The binder covers one face of a beta sheet on 2-C-methyl-D-erythritol 2,4-cyclodiphosphate synthase from Parabacteroides distasonis. Aromatic side chains lie across this surface among small polar ones, with charged groups around the rim.

The target's sequence: MKIRVGFGYDVHALVPDRELWLGGIKIEHTLGLLGHSDADVLIHAICDALLGAANMRDIGYHFPDTAGEYKNIDSKILLRDTMRLLREAGYELGNIDATVAAERPKLNPHIPLMKKTLAEVMNVDEEDISIKATTTEKLGFTGRQEGISAYATVLIQRMGS

The starting design, an 87-residue helical minibinder: RSFLDYISDELLESILEQILRKMKENGIKMSPEDAALELVMAIQAMAGGSAEYARELYRRAKKRAKNERQRRIVELAERRLKELGYL

Predicted starting complex, target first:
């Protein structure tokens, strides 16, 4: 069994008049994330980690911002497509360890639904998805509530190894 | 087998570049201090609380810094990692 590791990072600015989507769910908040898609920073970091582990470049290569079909797209669709690409190449998920850095809103109450939602989208066991939320203790753009970052590490396995 | 044995050198070579690219692409004002904090946060996330893993991830990132801007960011991250007790 051959194991591969991937890492993904994403960050989006917090702005008024946008919905906040994180981990595939909508979270009630006064600010949302700015981007071409729904800007789900956690899903994007996970996608980059998965693609990186499979040596398939990154999310921007497969789902470019210049393509009109991805404008305002639900990032759960991007994650579903990413898993299809991995499985077509003979990979299956090992596990995910992801962290979201945000000063506000408080994310811990939302983590169980994020895990359930992502597991359903990916068709994997919820136990294989670990999501952690942290602040930067008021430091940096995160502490100034100017953006939210996500960091994802994944393991994938090639079947038949 | 250590978790670090599964991390490719190519991945570590690109972590800081990923951070800087994503900040620029997504409208986050880039300062050396903010980029350094993101590098520290990425290292902490990968190390899972292990000071030993954090030190090795930092060492690999420092070795791969390609220019004066990246070296300054790494130096600021080192200071923060020392404050946190990892170095």
């Amino acid at each position: 069994m051959k194991i591969r590791v991937g890492f993904g990072y994403d960050v989006h600015a917090l702005v008024p008049d946008r919905e906040l989507w994180l981990g595939g769910i909508k979270i009630e908040h006064t600010l949302g994330l700015l981007g071409h898609s729904d800007a789900d920073v956690l899903i994007h970091a996970i996608c980059d980690a998965l693609l990186g582990a499979a040596n398939m470049r990154d999310i921007g290569y497969h789902f470019p911002d210049t393509a009109g079909e991805y404008k305002n797209i639900d990032s759960k669709i991007l994650l579903r497509d990413t898993m299809r690409l991995l499985r077509e190449a003979g990979y299956e998920l090992g596990n995910i360890d992801a962290t979201v850095a945000a000063e506000r809103p408080k994310l811990n109450p939302h983590i169980p639904l994020m895990k359930k939602t992502l597991a359903e989208v990916m068709n994997v066991d919820e136990e294989d998805i670990s999501i952690k939320a942290t602040t930067t203790e008021k430091l940096g753009f995160t502490g100034r509530q100017e953006g939210i970052s996500a960091y994802a590490t994944v393991l994938i396995q090639r079947m038949g190894s | 087998r250590s978790f670090l044995d599964y991390i490719s050198d190519e991945l570590l070579e690109s972590i800081l570049e990923q951070i800087l690219r994503k900040m620029k692409e997504n409208g986050i004002k880039m300062s050396p201090e903010d980029a350094a904090l993101e590098l520290v946060m990425a290292i902490q996330a990968m190390a899972g609380g292990s000071a030993e893993y954090a030190r090795e991830l930092y060492r690999r990132a420092k070795k791969r810094a390609k220019n004066e801007r990246q070296r300054r960011i790494v130096e600021l991250a080192e200071r923060r990692l020392k404050e946190l007790g990892y170095l």

Every structure and change in binding described here is a computed prediction, not a measurement.

At the start, the binder's first helix runs over target Phe7, Tyr9 and Asp10, while its second covers target Phe141 and Tyr151 and also reaches Phe7 and Tyr9. Each candidate is built from the incumbent, the best design so far, and compared with it.

The first candidate carries Q44E, at a second-helix glutamine with no lasting target contact. The modelled interface is essentially unchanged. The glutamate finds no partner either, which probably explains why the added charge matters little.

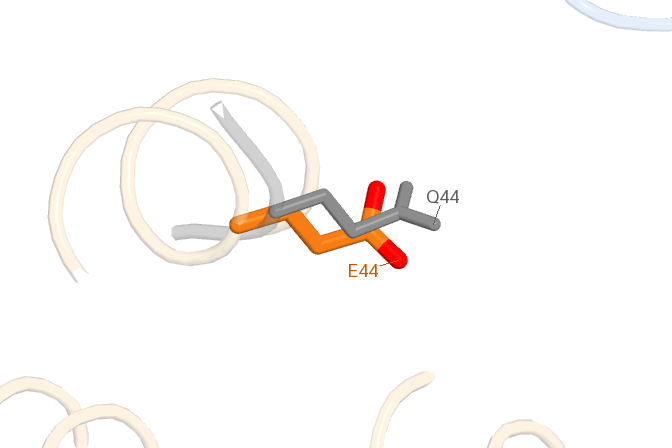
Q44E, with the old side chain gray and the new one orange; target residues, blue in close-ups, are too distant to appear here. Here and below, any dashes link polar atoms that lie close in one sampled model; the text follows the consensus of the predictions, so the two can differ.

Y6I replaces a loop tyrosine that rests against target Ile3 and Val5. The modelled interface holds level. Isoleucine keeps only Val5, which binder Ile7 now also touches, so the aromatic ring seems dispensable.

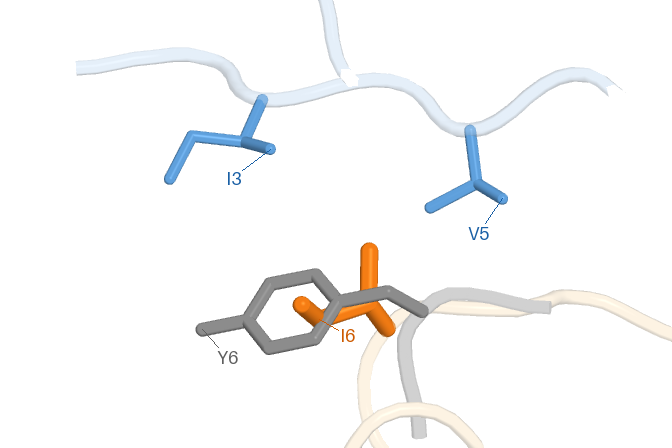
Y6I beside target Ile3 and Val5.

Q18I, K22M and M23L all fall in the first helix. Binder Gln18 grazes the target strand from Phe7 to Tyr9, Lys22 lies along target Tyr9 and forms salt bridges with Asp10 and Asp48, and binder Met23 touches target Phe141. Together they leave the modelled interface about where it was. The salt bridges disappear, while the new leucine reaches target Val11 as well as Phe141. Added nonpolar contact may offset the lost charge pairing.

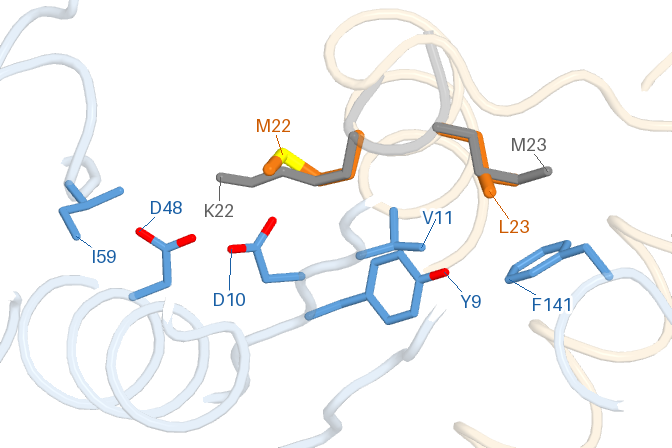
K22M and M23L with target Tyr9, Asp10, Val11, Asp48 and Phe141.

Next come Y6F, M41F and A42V. Besides the loop tyrosine, these replace a methionine touching target Thr136 and Tyr151 and an alanine touching target Phe7 and Tyr151. The modelled interface deteriorates. Both new second-helix residues lose Tyr151, as does a hydrogen bond from binder Glu38. The extra bulk may disturb how this helix sits, though no single replacement can be blamed.

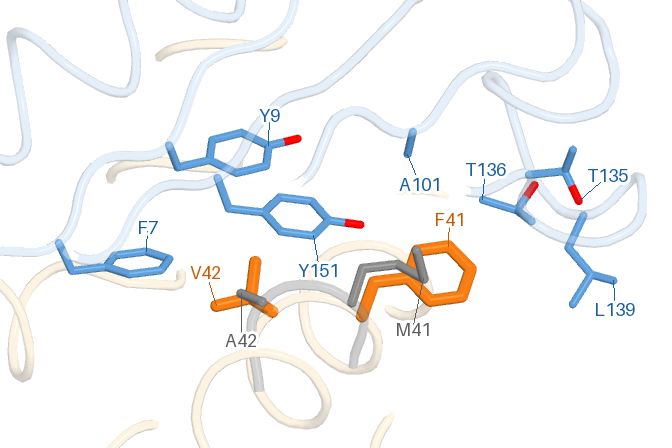
M41F and A42V among target Phe7, Tyr9, Thr136 and Tyr151.

Another candidate combines Y6F, Q18R and M23F, where the old residues touch target Ile3 and Val5, skim the Phe7 strand and meet Phe141, respectively. The result is a poorer modelled interface. Arginine hydrogen-bonds to the backbone of target Phe7, but binder Phe6 hardly reaches the target, and binder Phe23 trades Phe141 for Val11. Those losses plausibly outweigh the new bond.

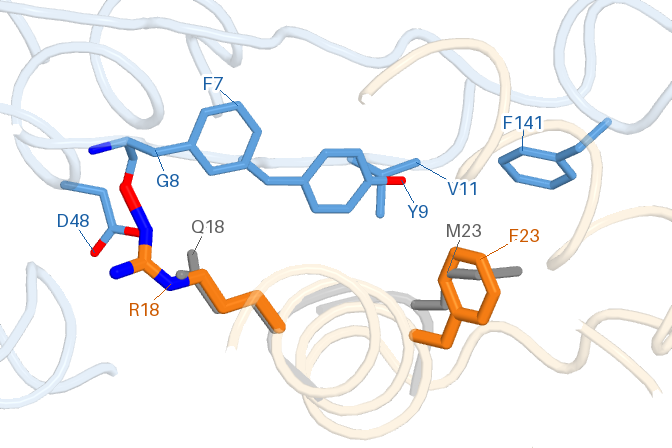
Q18R and M23F near target Phe7, Tyr9, Val11 and Phe141.

K22W, alone, removes the lysine paired with target Asp10 and Asp48. The modelled interface deteriorates, although tryptophan lies along target Tyr9 to Val11 and hydrogen-bonds to Asp10 and the Tyr9 backbone. Since methionine was tolerated here alongside other replacements, the cause may be an awkwardly large ring as well as lost charge.

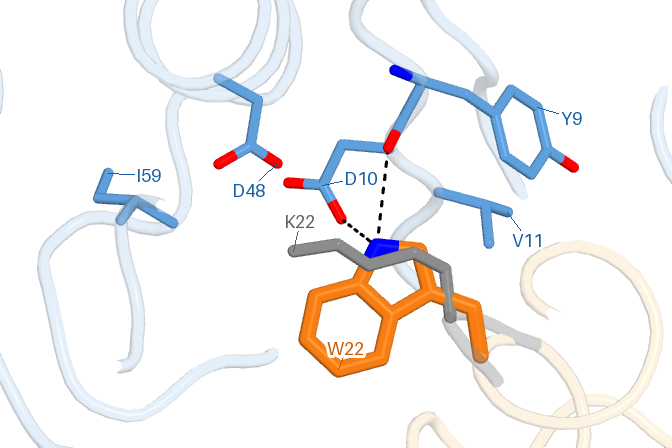
K22W against target Tyr9, Asp10, Val11 and Asp48.

Y6M, K22I and E38W change the loop tyrosine, that same lysine, and a glutamate that hydrogen-bonds to target Tyr9, Ser149 and Tyr151. Here the modelled interface deteriorates sharply. Of those bonds, tryptophan keeps only the one to Tyr151, and binder Ile22 makes only glancing contact. A carboxylate can accept bonds from several hydroxyls as an indole cannot, so the broken network is a likely contributor.

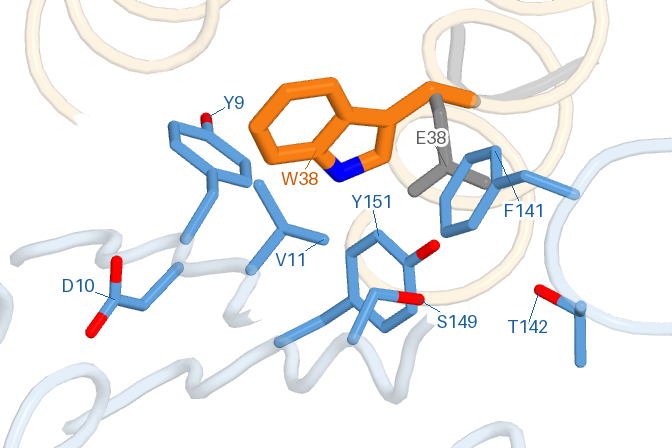
E38W surrounded by target Tyr9, Val11, Phe141, Ser149 and Tyr151.

L11R, I19L and M46F alter hydrophobic contacts: binder Leu11 and Met46 rest on target Phe7, and binder Ile19 on target Tyr9. The modelled interface loses ground. Leucine keeps Tyr9 and phenylalanine extends to target Tyr151 and Ala152, but arginine finds no stable partner, and binder Tyr6 and Ile15 lose their contacts. A charge beside this greasy patch may be the trouble.

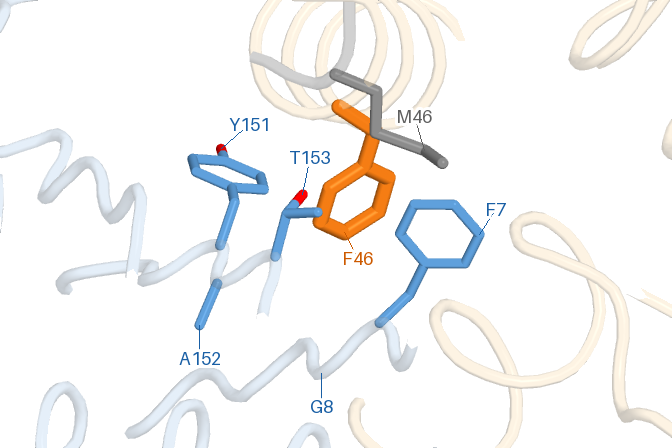
M46F with target Phe7, Tyr151 and Ala152.

A42M lengthens the alanine sitting against target Phe7 and Tyr151. A slight deterioration of the modelled interface follows. Methionine adds target Tyr9, but binder Ile15 comes away from Phe7, suggesting that the longer side chain gains contact at a neighbour's expense.

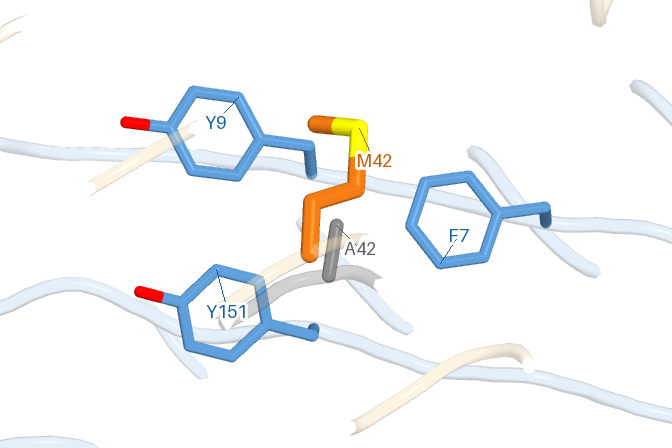
A42M among target Phe7, Tyr9 and Tyr151.

A42M then returns with K29P and A36G, both at positions without steady target contact. The modelled interface comes out about even with the incumbent's. Methionine touches the same aromatic rings as before. Proline and glycine might adjust the backbone enough to absorb its small cost, but the contacts do not settle that.

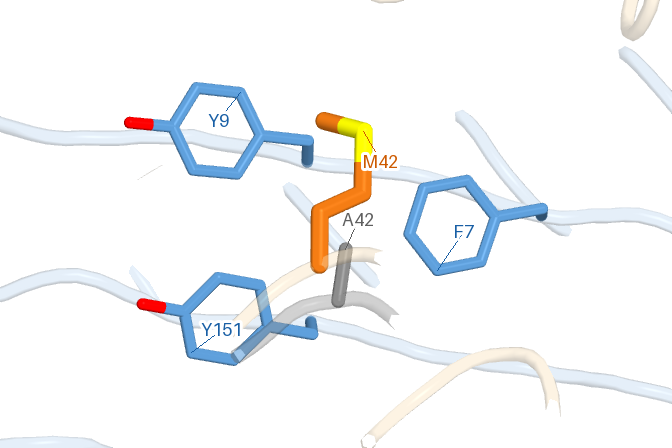
A42M in the combined candidate, with target Phe7, Tyr9 and Tyr151.

M41L exchanges the methionine lying on target Thr136 and Tyr151. There is no appreciable change in the modelled interface. Leucine retains both partners, so a medium-sized aliphatic side chain appears sufficient. The starting design remains the incumbent.

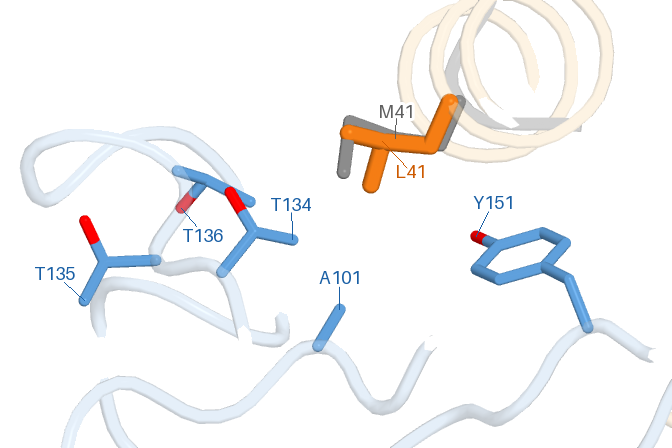
M41L beside target Thr134, Thr136 and Tyr151.

Q44L revisits the second-helix glutamine that has no regular target partner. The modelled interface improves, and this candidate becomes the incumbent. Leucine also stays clear of the target, so contacts do not explain the gain. It may stabilize the helix or the binder's own packing in a way glutamate does not.

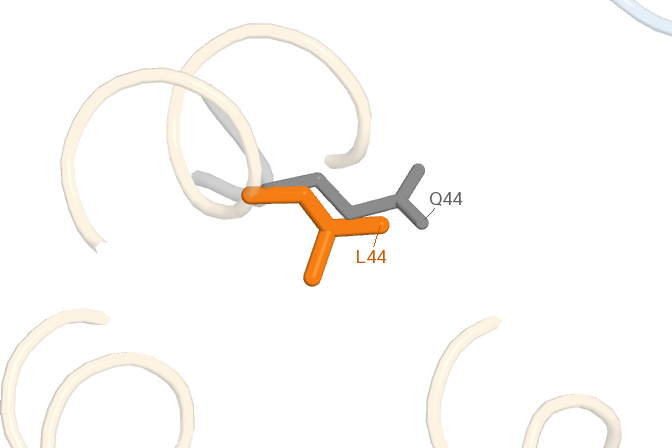
Q44L, with no target residue near enough to draw.

On that background, M23F, A42V and A61L replace the methionine on target Phe141, the alanine on target Phe7 and Tyr151, and a third-helix alanine outside the interface. The modelled interface neither improves nor deteriorates noticeably. Phenylalanine keeps Phe141 and adds target Tyr9 and Val11, while valine preserves the alanine's contacts. Both therefore seem tolerable in this setting.

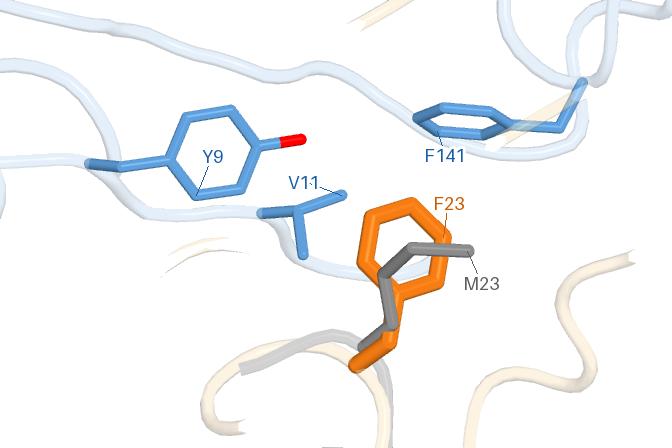
M23F with target Tyr9, Val11 and Phe141.

Q18Y, E38M and L81A change the glutamine skimming the target strand, the glutamate bonded to the target's hydroxyls, and a fourth-helix leucine with no target partner. The deterioration of the modelled interface is large. Tyrosine gains hydrogen bonds to target Asp10 and the Tyr9 backbone. Methionine still touches target Tyr9 and Phe141 but makes none of the glutamate's bonds. This again points to binder Glu38, although shortening Leu81 could also harm the binder's fold.

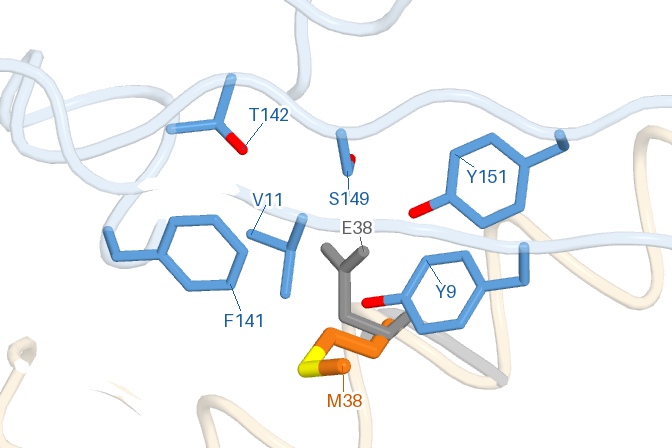
E38M facing target Tyr9, Phe141, Ser149 and Tyr151.

Q18Y appears next with Y6L and M46L, which replace the tyrosine on target Ile3 and Val5 and the methionine on target Phe7. This candidate's modelled interface deteriorates. Binder Tyr18 bonds to target Asp48 and the Tyr9 backbone, and binder Leu46 keeps Phe7, but binder Leu6, Leu11, Ile15 and Lys22 each give up contact. The new ring may be displacing the first helix.

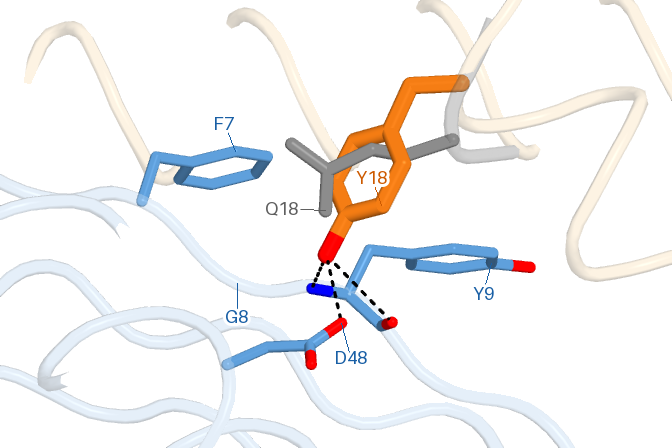
Q18Y alongside target Phe7, Gly8, Tyr9 and Asp48.

In M23F, L37D and A45K, the outgoing methionine touches target Phe141, the leucine Thr136 and Leu139, and the alanine Tyr151. The modelled interface worsens. Phenylalanine has the same partners as when it was tolerated, but aspartate leaves the target, and lysine moves from Tyr151 to target Thr99. Putting charges where nonpolar side chains sat is the likelier cause.

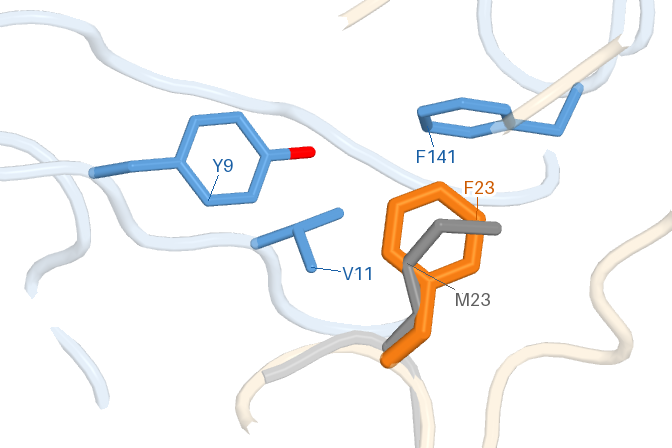
M23F in this combination, near target Tyr9, Val11 and Phe141.

R1S, E13A and A45T change two residues that make no steady target contact, plus the alanine on target Tyr151. With these the modelled interface improves, and all three join Q44L in the incumbent. Threonine keeps Tyr151, touches target Ala98 and hydrogen-bonds to target Thr99. Its methyl and hydroxyl seem well matched to this partly polar spot, though the other replacements may share the credit.

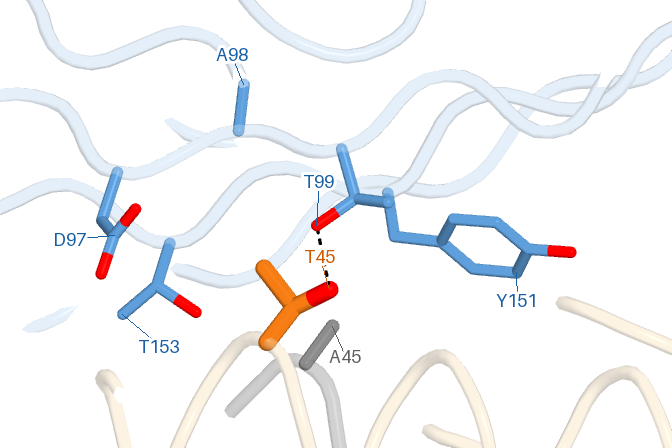
A45T with target Ala98, Thr99 and Tyr151.

I28M, A61I and N67D follow. The loop isoleucine touches target Val11, Ala13 and Phe141, while the other two positions lie off the interface. The modelled interface improves slightly, so these are carried forward too. Methionine holds the same partners and adds target Glu146. Its longer reach may help, but effects within the binder cannot be separated out.

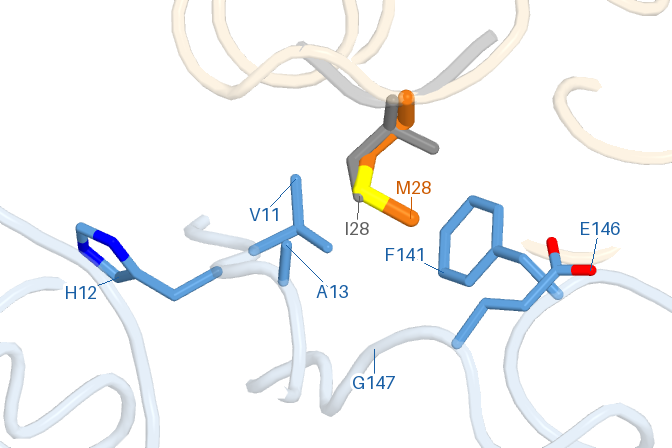
I28M among target Val11, Ala13, Phe141 and Glu146.

Y6I, I19F and L37I replace residues that, in this incumbent, touch target Ile3, Tyr9 and Leu139, respectively. The modelled interface deteriorates. Binder Phe19 adds target Phe7 and binder Ile37 adds target Thr136, yet binder Ile6 only brushes the surface, and binder Gln18 loses the hydrogen bonds it now makes to the target backbone. The larger ring may push the first helix away from the strand.

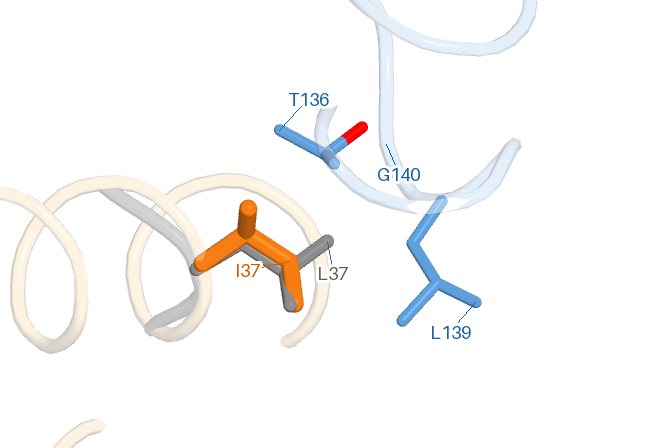
L37I beside target Thr136, Leu139 and Gly140.

The best design overall carries R1S, E13A, I28M, Q44L, A45T, A61I and N67D. Its interface is predicted with confidence and, in the model, is greatly improved over the starting one.

Its sequence: SSFLDYISDELLASILEQILRKMKENGMKMSPEDAALELVMAILTMAGGSAEYARELYRRIKKRAKDERQRRIVELAERRLKELGYL

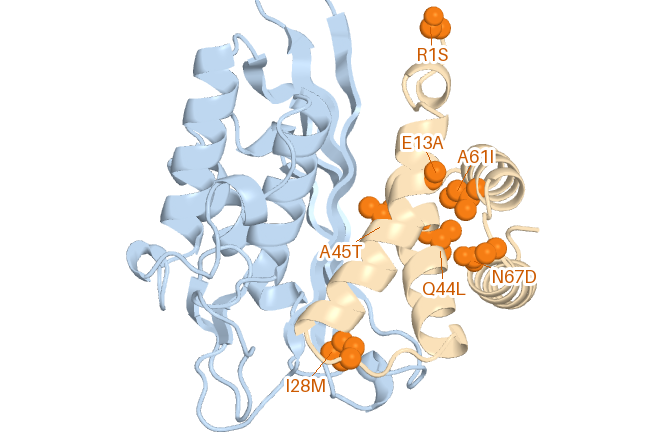
The whole final complex, with the target pale blue, the binder pale orange and side chains that differ from the start as orange spheres.

The predictions favor a binder that covers the target's aromatic rings while satisfying the hydroxyls among them. The strongest case is for glutamate at binder position 38, bonded to target Tyr9, Ser149 and Tyr151: both candidates lacking it fare far worse, though each has other replacements. Around it, the favored binder side chains are moderate in size and nonpolar, at positions 11, 15, 19 and 46 over the target's Val5 to Tyr9 strand, 23 and 28 by target Phe141, and 37 by target Leu139. Methionine or leucine suits binder position 41, a small residue suits 42, and threonine at 45 offers a hydrogen bond to target Thr99.

At the rim, the best model pairs binder Lys22 with target Asp10 and Asp48, binder Asp34 with target Arg144, and binder Arg80 with target Glu137, while binder Gln18 bonds to the strand's backbone. Leucine at binder position 44 is favored despite making no steady contact. The predictions lean against new charges at binder positions 11, 37 and 45 and large rings at 18, 19, 22 and 41, although among these only tryptophan at 22 is tested alone. On this surface, a bigger side chain often gains contacts of its own while its neighbours lose theirs.